Scientist: The target is a SWIM-type domain-containing protein from Hexacorallia, possibly just one domain of it.

Target sequence: MALSLRHVVDQLFSEVRLAKEEHGHLTDEILSALHFVFHQPLLHALDLIDRKNITKLTTPSGRVLYQVVGSSNTLYTCLISGDYCTCPSYTFTVLVKMESLMCKHLLAVHLAEALGECKNQTITNEDFVAHMCYDSVVDNNRNDEHL

The starting design is a 77-residue minibinder: GSEEEEELIKIIMMRFKKKLKLLQVVKEEEDDDEAFKKLKKKVKKDVKKLFEKLKNYLEPDELKDLEIAYKAIMSLQ

Here is the predicted structure of the unmutated complex.
Amino acid sequence: MALSLRHVVDQLFSEVRLAKEEHGHLTDEILSALHFVFHQPLLHALDLIDRKNITKLTTPSGRVLYQVVGSSNTLYTCLISGDYCTCPSYTFTVLVKMESLMCKHLLAVHLAEALGECKNQTITNEDFVAHMCYDSVVDNNRNDEHL
Amino acid sequence: GSEEEEELIKIIMMRFKKKLKLLQVVKEEEDDDEAFKKLKKKVKKDVKKLFEKLKNYLEPDELKDLEIAYKAIMSLQ
């Protein structure tokens, strides 16, 4: 019974959570395993966490999304229930080229959740929809303007 | 010309794949509030709109794999 890469990655995130609970930090062993899988995106993801650039947004109905502040103060929206990110790298490298499992923003969110390092904020159900709907609608409308 | 049309098709394709993925992810969530139900409907409408645009530019053999993925995601409950 062969493990998929996704299953291995999910196990690694579980081990990050356990290491945080047991030792209060990542171990060198877990860091080496993460680096083997993710390479350079791992370093960028850890930097985002260190800078406190990840906010977990929760609705009264219990829905969760994440905002990640990029290097240019651009806001990216992530979902980890099904792995989605609004950044261009997710679209190009994960969805179109299928060369990467996830972008650095998604990796940062998964690690921050496992480490308990997210800032927390409550938003309304309507704000949740606005975050998801606005990004999608704006992209479509820009295309339509040229037709 | 032809180069400009190819770039437009690429942009529409990227937006379609992005919206289709978003639809897949939001359909996996429960419909437990009206705001989220409206979101699902809007994303579904956007996916349909983008698919119809692609049909205007692509031949049936170019659409085949896209249509399979599209129909699979649209049929999710």

Where does it sit?

Colleague: Its first helix lies along target Tyr84 and Phe92, the following acidic loop meets target Arg63, and its second helix covers target Phe128 to Cys133. All structures and effects here are computed, not measured. Each variant mutates the binder and is compared with the parent, the best design so far.

Scientist: Does Asp46→Thr, in the second helix, leave the target more firmly bound?

Colleague: No, less firmly, by prediction. Neither side chain makes steady contact. The binder's Asp32 and Asp33 lose salt bridges to target Arg63 while its Asp31 gains one, but the link to this mutation is unclear.

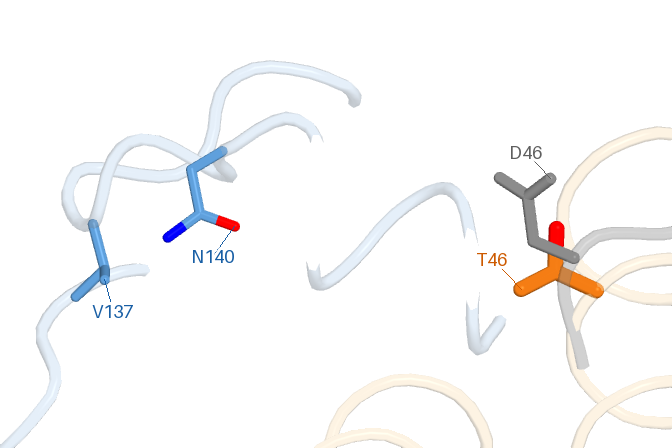
Asp46→Thr near target Val137 and Asn140, with the old side chain gray, the new one orange and target residues blue. These views use one predicted model apiece and draw its polar contacts as dashes; a bond that most other predictions lack is treated as absent in the text.

Scientist: Does Asp32→Glu, in the loop, reduce the hold?

Colleague: Yes, the predicted hold is reduced. Glutamate keeps the charge but loses the salt bridge to target Arg63, as does the binder's Asp33. The extra length may fit this loop poorly.

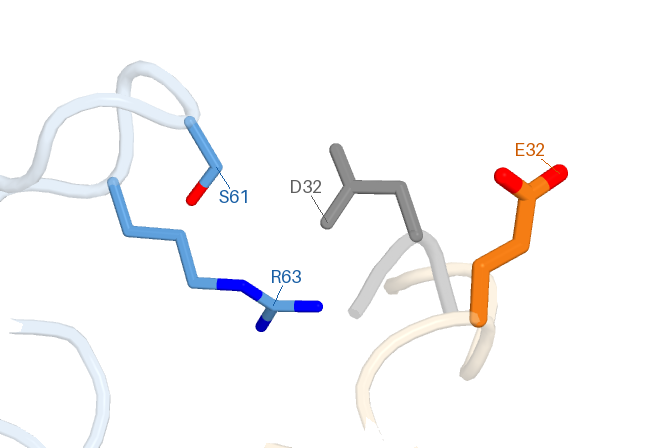
Asp32→Glu with target Ser61 and Arg63.

Scientist: Does Lys21→Ile, in the first helix, strengthen, weaken or preserve binding?

Colleague: It greatly weakens predicted binding, leaving no reliable placement. Lysine rests against target Leu95, and a shorter, branched side chain may be unable to replace that flexible reach.

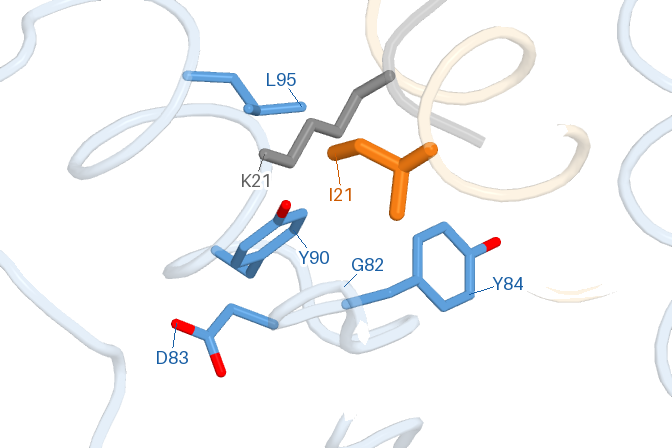
Lys21→Ile with target Gly82, Tyr84 and Leu95.

Scientist: How does Met14→Tyr + Leu22→Lys, in the same helix, affect the bound state?

Colleague: The modelled complex is strongly destabilised, and its arrangement becomes uncertain. Methionine lay against target Phe92, and leucine against target Tyr84 and Met132. Putting a charge into that greasy contact could be costly, though tyrosine may share the blame.

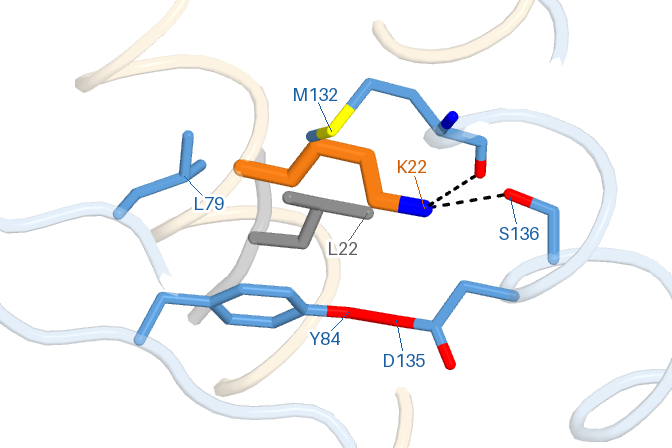
Leu22→Lys with target Leu79, Tyr84 and Met132.

Scientist: Does the Asp31→Gln + Asp32→Asn + Leu39→Glu variant outperform the parent?

Colleague: No, it is predicted to underperform. The neutralised loop positions lose touch with target Arg63. In the second helix, position 39 trades target Val129 and Met132 for Cys133 and a hydrogen bond to Tyr134, and the binder shifts. Lost charge pairing and lost hydrophobic packing could both contribute.

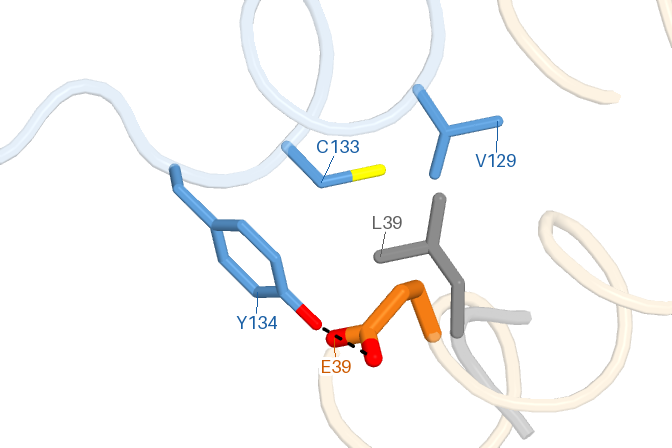
Leu39→Glu with target Val129, Cys133 and Tyr134, the old binder laid onto the new pose.

Scientist: Is the target held more firmly with Lys42→His, in the second helix?

Colleague: No, about as firmly, as modelled. Both side chains lean on target Cys133, a contact that apparently doesn't need lysine. The parent stays.

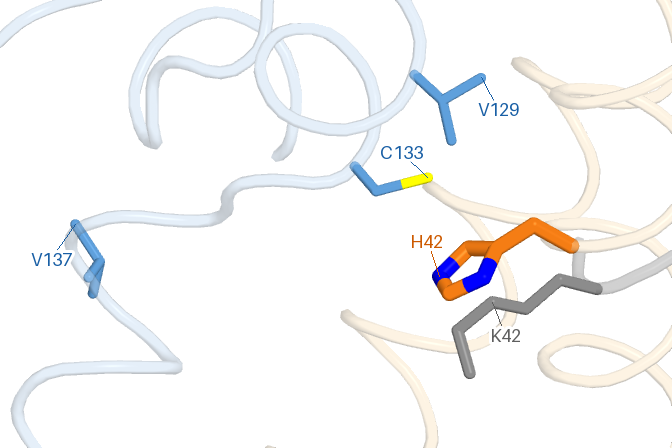
Lys42→His with target Val129, Cys133 and Val137.

Scientist: Does Leu22→Met loosen the hold?

Colleague: Yes, the computed hold loosens. Methionine still meets target Tyr84 and Met132, but several loop contacts with target Ser81 and Arg63 go. Leucine's shape may matter as well as its hydrophobicity.

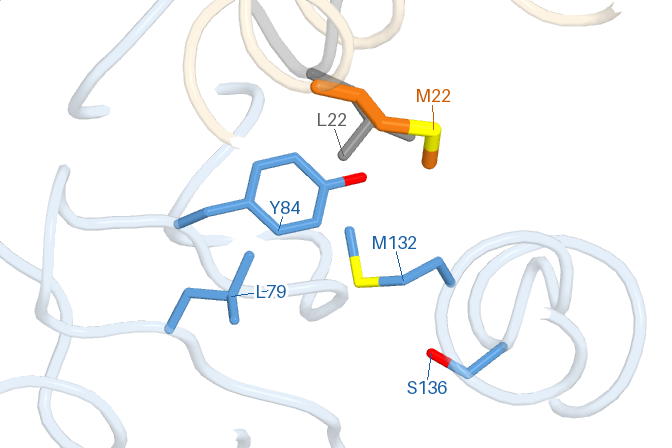
Leu22→Met with target Leu79, Tyr84 and Met132.

Scientist: What is your estimate for Leu22→Phe + Asp46→Ser?

Colleague: Predicted binding weakens, with no dependable pose. The aromatic ring may crowd leucine's place beside target Tyr84 and Met132. However, replacing Asp46 also hurt earlier despite its lack of steady contacts, so either could be responsible.

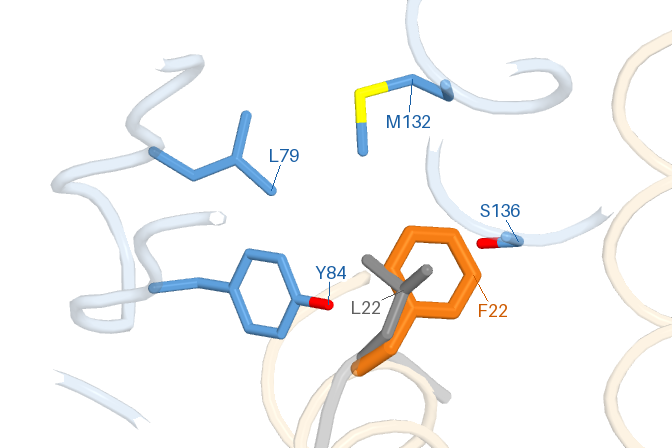
Leu22→Phe with target Leu79, Tyr84 and Met132.

Scientist: What does Lys19→Asn, in the first helix, do to the bound state?

Colleague: Its predicted stability is essentially unaltered. Neither residue engages the target steadily in this setting, and we keep the parent.

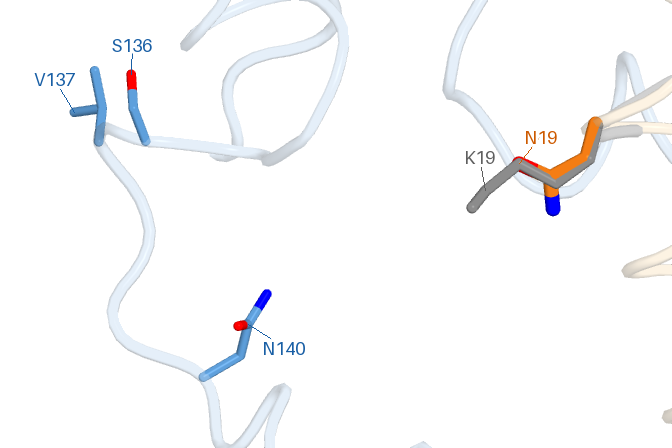
Lys19→Asn near target Ser136, Val137 and Asn140.

Scientist: Does Val25→Ile + Lys71→Glu outperform the parent?

Colleague: Yes, by prediction, and it becomes the new parent. Late in the first helix, valine touched only target Gly82, whereas isoleucine also reaches Leu79 and Tyr84. Position 71, in the third helix, stays off the interface. Fuller hydrophobic packing is the likelier cause, though the mutations aren't separated.

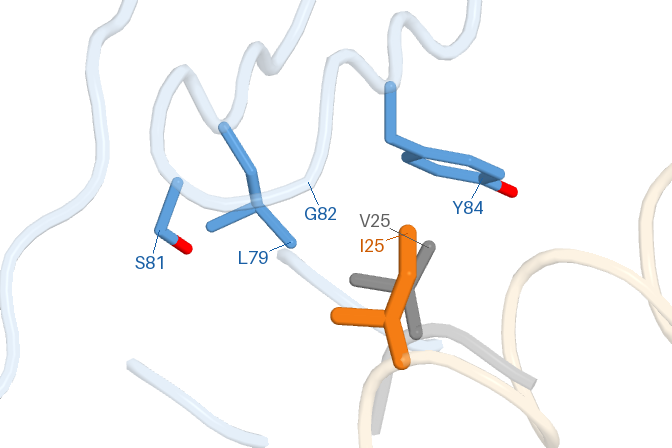
Val25→Ile with target Leu79, Gly82 and Tyr84.

Scientist: Does Asp33→Glu, in the loop, bind the target more firmly?

Colleague: No, less firmly, as computed. Glutamate keeps the hydrogen bond to target Ser61 and the salt bridge to Arg63, but leaves Asn125. That small change doesn't clearly explain the decline.

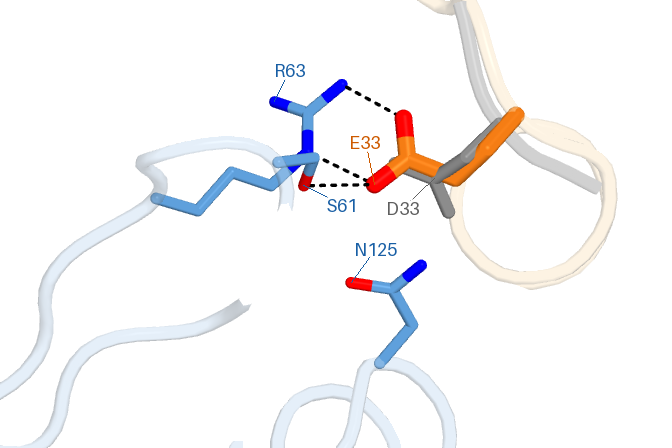
Asp33→Glu with target Ser61, Arg63 and Asn125.

Scientist: Does Lys10→Met + Arg15→Ala + Lys18→Asn, all in the first helix, reduce the hold?

Colleague: No, the predicted hold becomes firmer, and all three are carried forward. Alanine removes a positive charge near target Arg142 and fits against Val137. Position 18 gives up target Thr86 and a salt bridge to Asp135, but asparagine hydrogen-bonds to target Tyr84, Thr91 and the Cys85 backbone. Met10 makes no lasting contact. Less repulsion and a better polar fit are both plausible reasons.

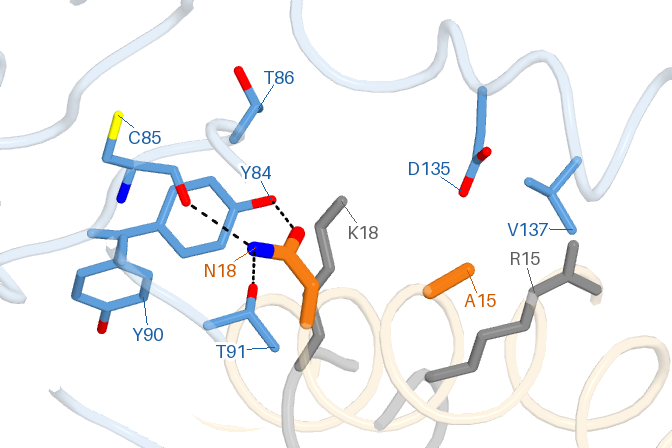
Lys18→Asn + Arg15→Ala with target Tyr84, Cys85, Thr91 and Val137.

Scientist: Would Glu4→Asp + Leu8→Ala + Lys17→Ser, again in the first helix, strengthen, weaken or preserve binding?

Colleague: Preserve it, by this estimate, so the parent stands. Position 4 is off the interface, position 8 loses its contact with target Asp144, and position 17 only grazes target Thr91, Leu95 and Val96 either way. These side chains seem to contribute little.

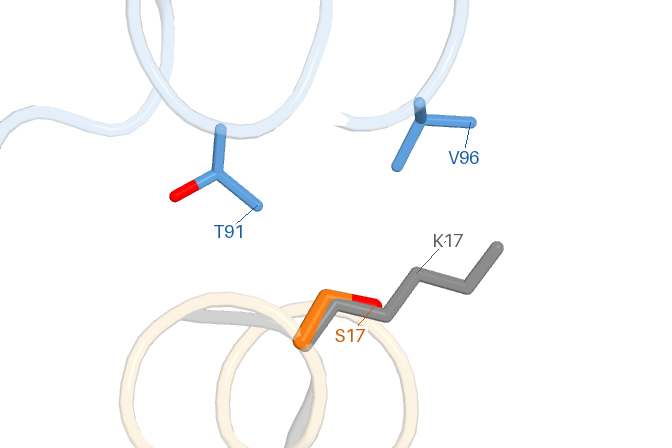
Lys17→Ser with target Thr91 and Val96.

Scientist: How does Asp46→Lys affect the bound state?

Colleague: It is predicted to be stabilised, making this the parent. Aspartate merely brushed target Cys133, while lysine hydrogen-bonds to that backbone and forms a salt bridge with target Asp139. The binder's first helix also gains packing on target Val137, Val138 and Leu147. Length and positive charge probably supply what threonine could not.

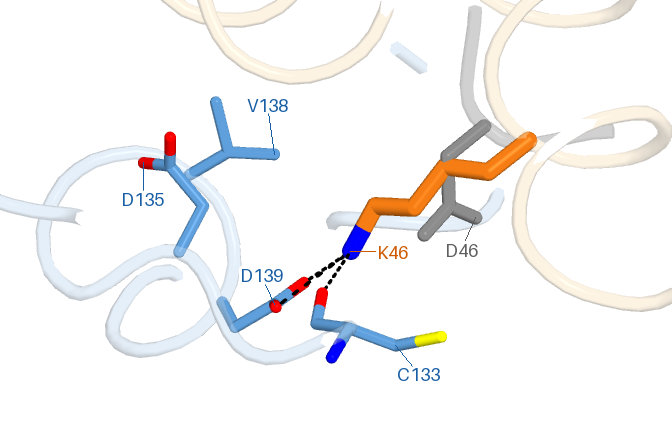
Asp46→Lys with target Cys133, Asp135 and Asp139.

Scientist: Does Asn18→Leu + Leu22→Met + Ala35→Leu outperform the parent?

Colleague: No, it underperforms in the prediction. Leu18 touches target Tyr84 and Tyr90 but cannot make asparagine's hydrogen bonds. Met22 adds target Leu79, and Leu35, in the second helix, swaps target Phe128 for Val129. The first helix's newly gained packing disappears. Losing the polar bonds probably matters, but Met22 was also unfavorable alone.

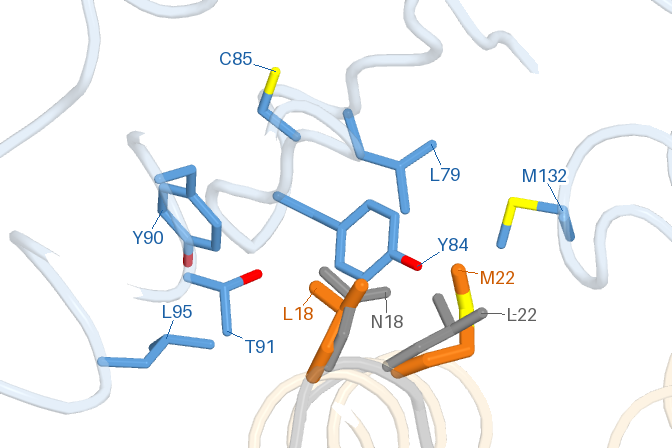
Asn18→Leu + Leu22→Met with target Tyr84, Tyr90, Thr91 and Met132.

Scientist: Does Asp31→Ser + Ala35→Pro + Lys53→Gln leave the target more firmly bound?

Colleague: No, about as firmly, by prediction, and it isn't adopted. Serine loses the salt bridge to target Arg63 but still hydrogen-bonds to it. Proline keeps alanine's contacts with target Asn125 and Phe128, perhaps tolerated because it is near the helix's start. Further along, position 53 releases target His146 and Leu147 without evident net cost.

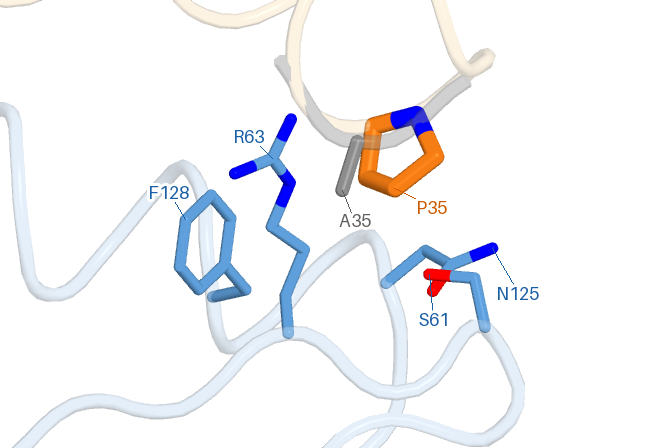
Ala35→Pro with target Arg63, Asn125 and Phe128.

Scientist: Does Asn18→His + Lys19→Asn + Lys53→Gln reduce the hold?

Colleague: Yes, the modelled hold is reduced. The binder shifts, and histidine keeps bonds to target Tyr84 and Thr91 but not Cys85. Gln53 again loses target His146. In this parent, Lys19 hydrogen-bonds to target Tyr84 and the Met132 and Tyr134 backbones, and asparagine makes none of those bonds. A mutation that was harmless earlier may therefore be costly now.

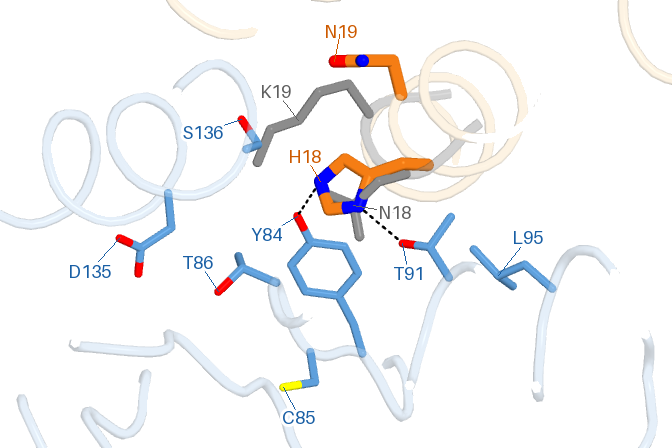
Asn18→His + Lys19→Asn with target Tyr84, Cys85, Thr91 and Asp135.

Scientist: What is your estimate for Lys17→Leu + Asp33→Glu?

Colleague: Predicted binding weakens. Lysine lay against target Val96, which leucine only skims. Glu33 still pairs with target Arg63, but the binder's Asp31 loses its backbone bond there and its Phe36 leaves target Phe128. Together with the earlier Glu33 result, this suggests the loop prefers the shorter acid.

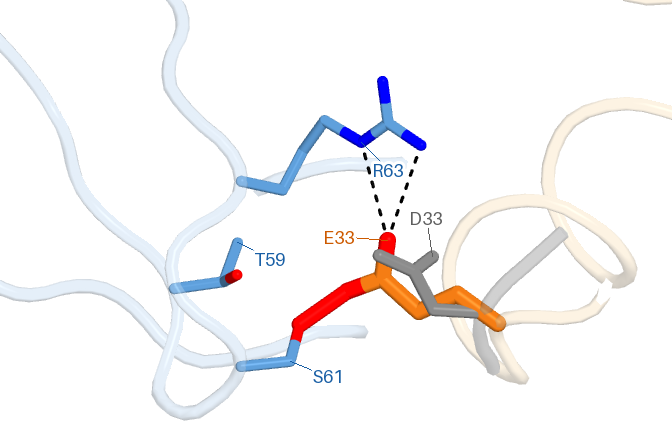
Asp33→Glu with target Thr59, Ser61 and Arg63.

Scientist: How does Ile12→Leu + Lys19→Arg + Glu34→Leu affect the bound state?

Colleague: It is destabilised, as computed. In the first helix, position 12 loses target Leu147, and arginine keeps bonds to target Tyr84 and Met132 but trades the Tyr134 backbone for that of Cys133. Position 34, in the second helix, loses a faint contact with target Asn125. Arginine's broader tip may fit less well, though its effect isn't isolated.

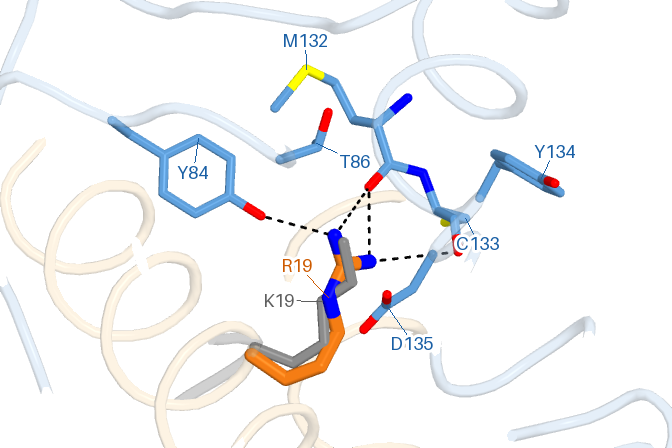
Lys19→Arg with target Tyr84, Met132, Cys133 and Tyr134.

Scientist: Which design comes out best overall?

Colleague: The one carrying Lys10→Met + Arg15→Ala + Lys18→Asn + Val25→Ile + Asp46→Lys + Lys71→Glu. It is predicted to bind far better than the start, with a confidently modelled interface.

Its sequence is: GSEEEEELIMIIMMAFKNKLKLLQIVKEEEDDDEAFKKLKKKVKKKVKKLFEKLKNYLEPDELKDLEIAYEAIMSLQ

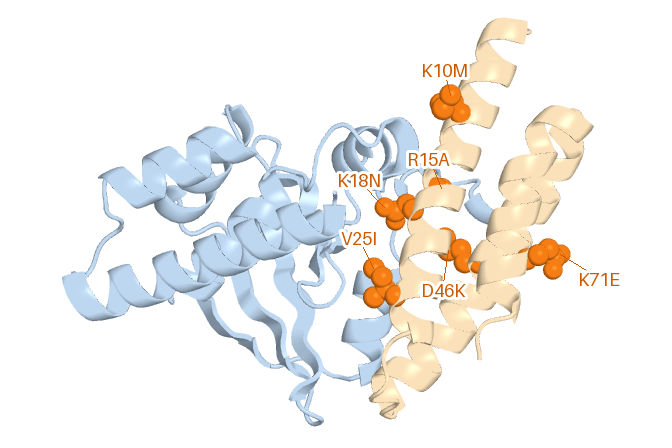
The final complex, with the target pale blue, the binder pale orange and side chains that differ from the start as orange spheres.

Scientist: So what does this target want from a binder?

Colleague: The predictions favor closely fitted hydrophobic side chains: Leu22 against target Tyr84 and Met132, Ile25 beside target Gly82 and Tyr84, and Phe36 and Leu39 around target Phe128. They favor a small residue at 15, facing target Val137 and Val138, and Lys21 lying along target Leu95.

The preferred polar contacts are Asn18 bonding to target Tyr84, Cys85 and Thr91, Lys19 reaching the target backbone at Met132 and Tyr134, Lys46 pairing with target Asp139, and an acidic loop around target Arg63.

They argue against lengthening the aspartates at 32 or 33, putting isoleucine at 21, or replacing Leu22. Less certainly, since other mutations came with them, they disfavor a charge at 39, replacements for Asn18, and a positive residue facing target Arg142.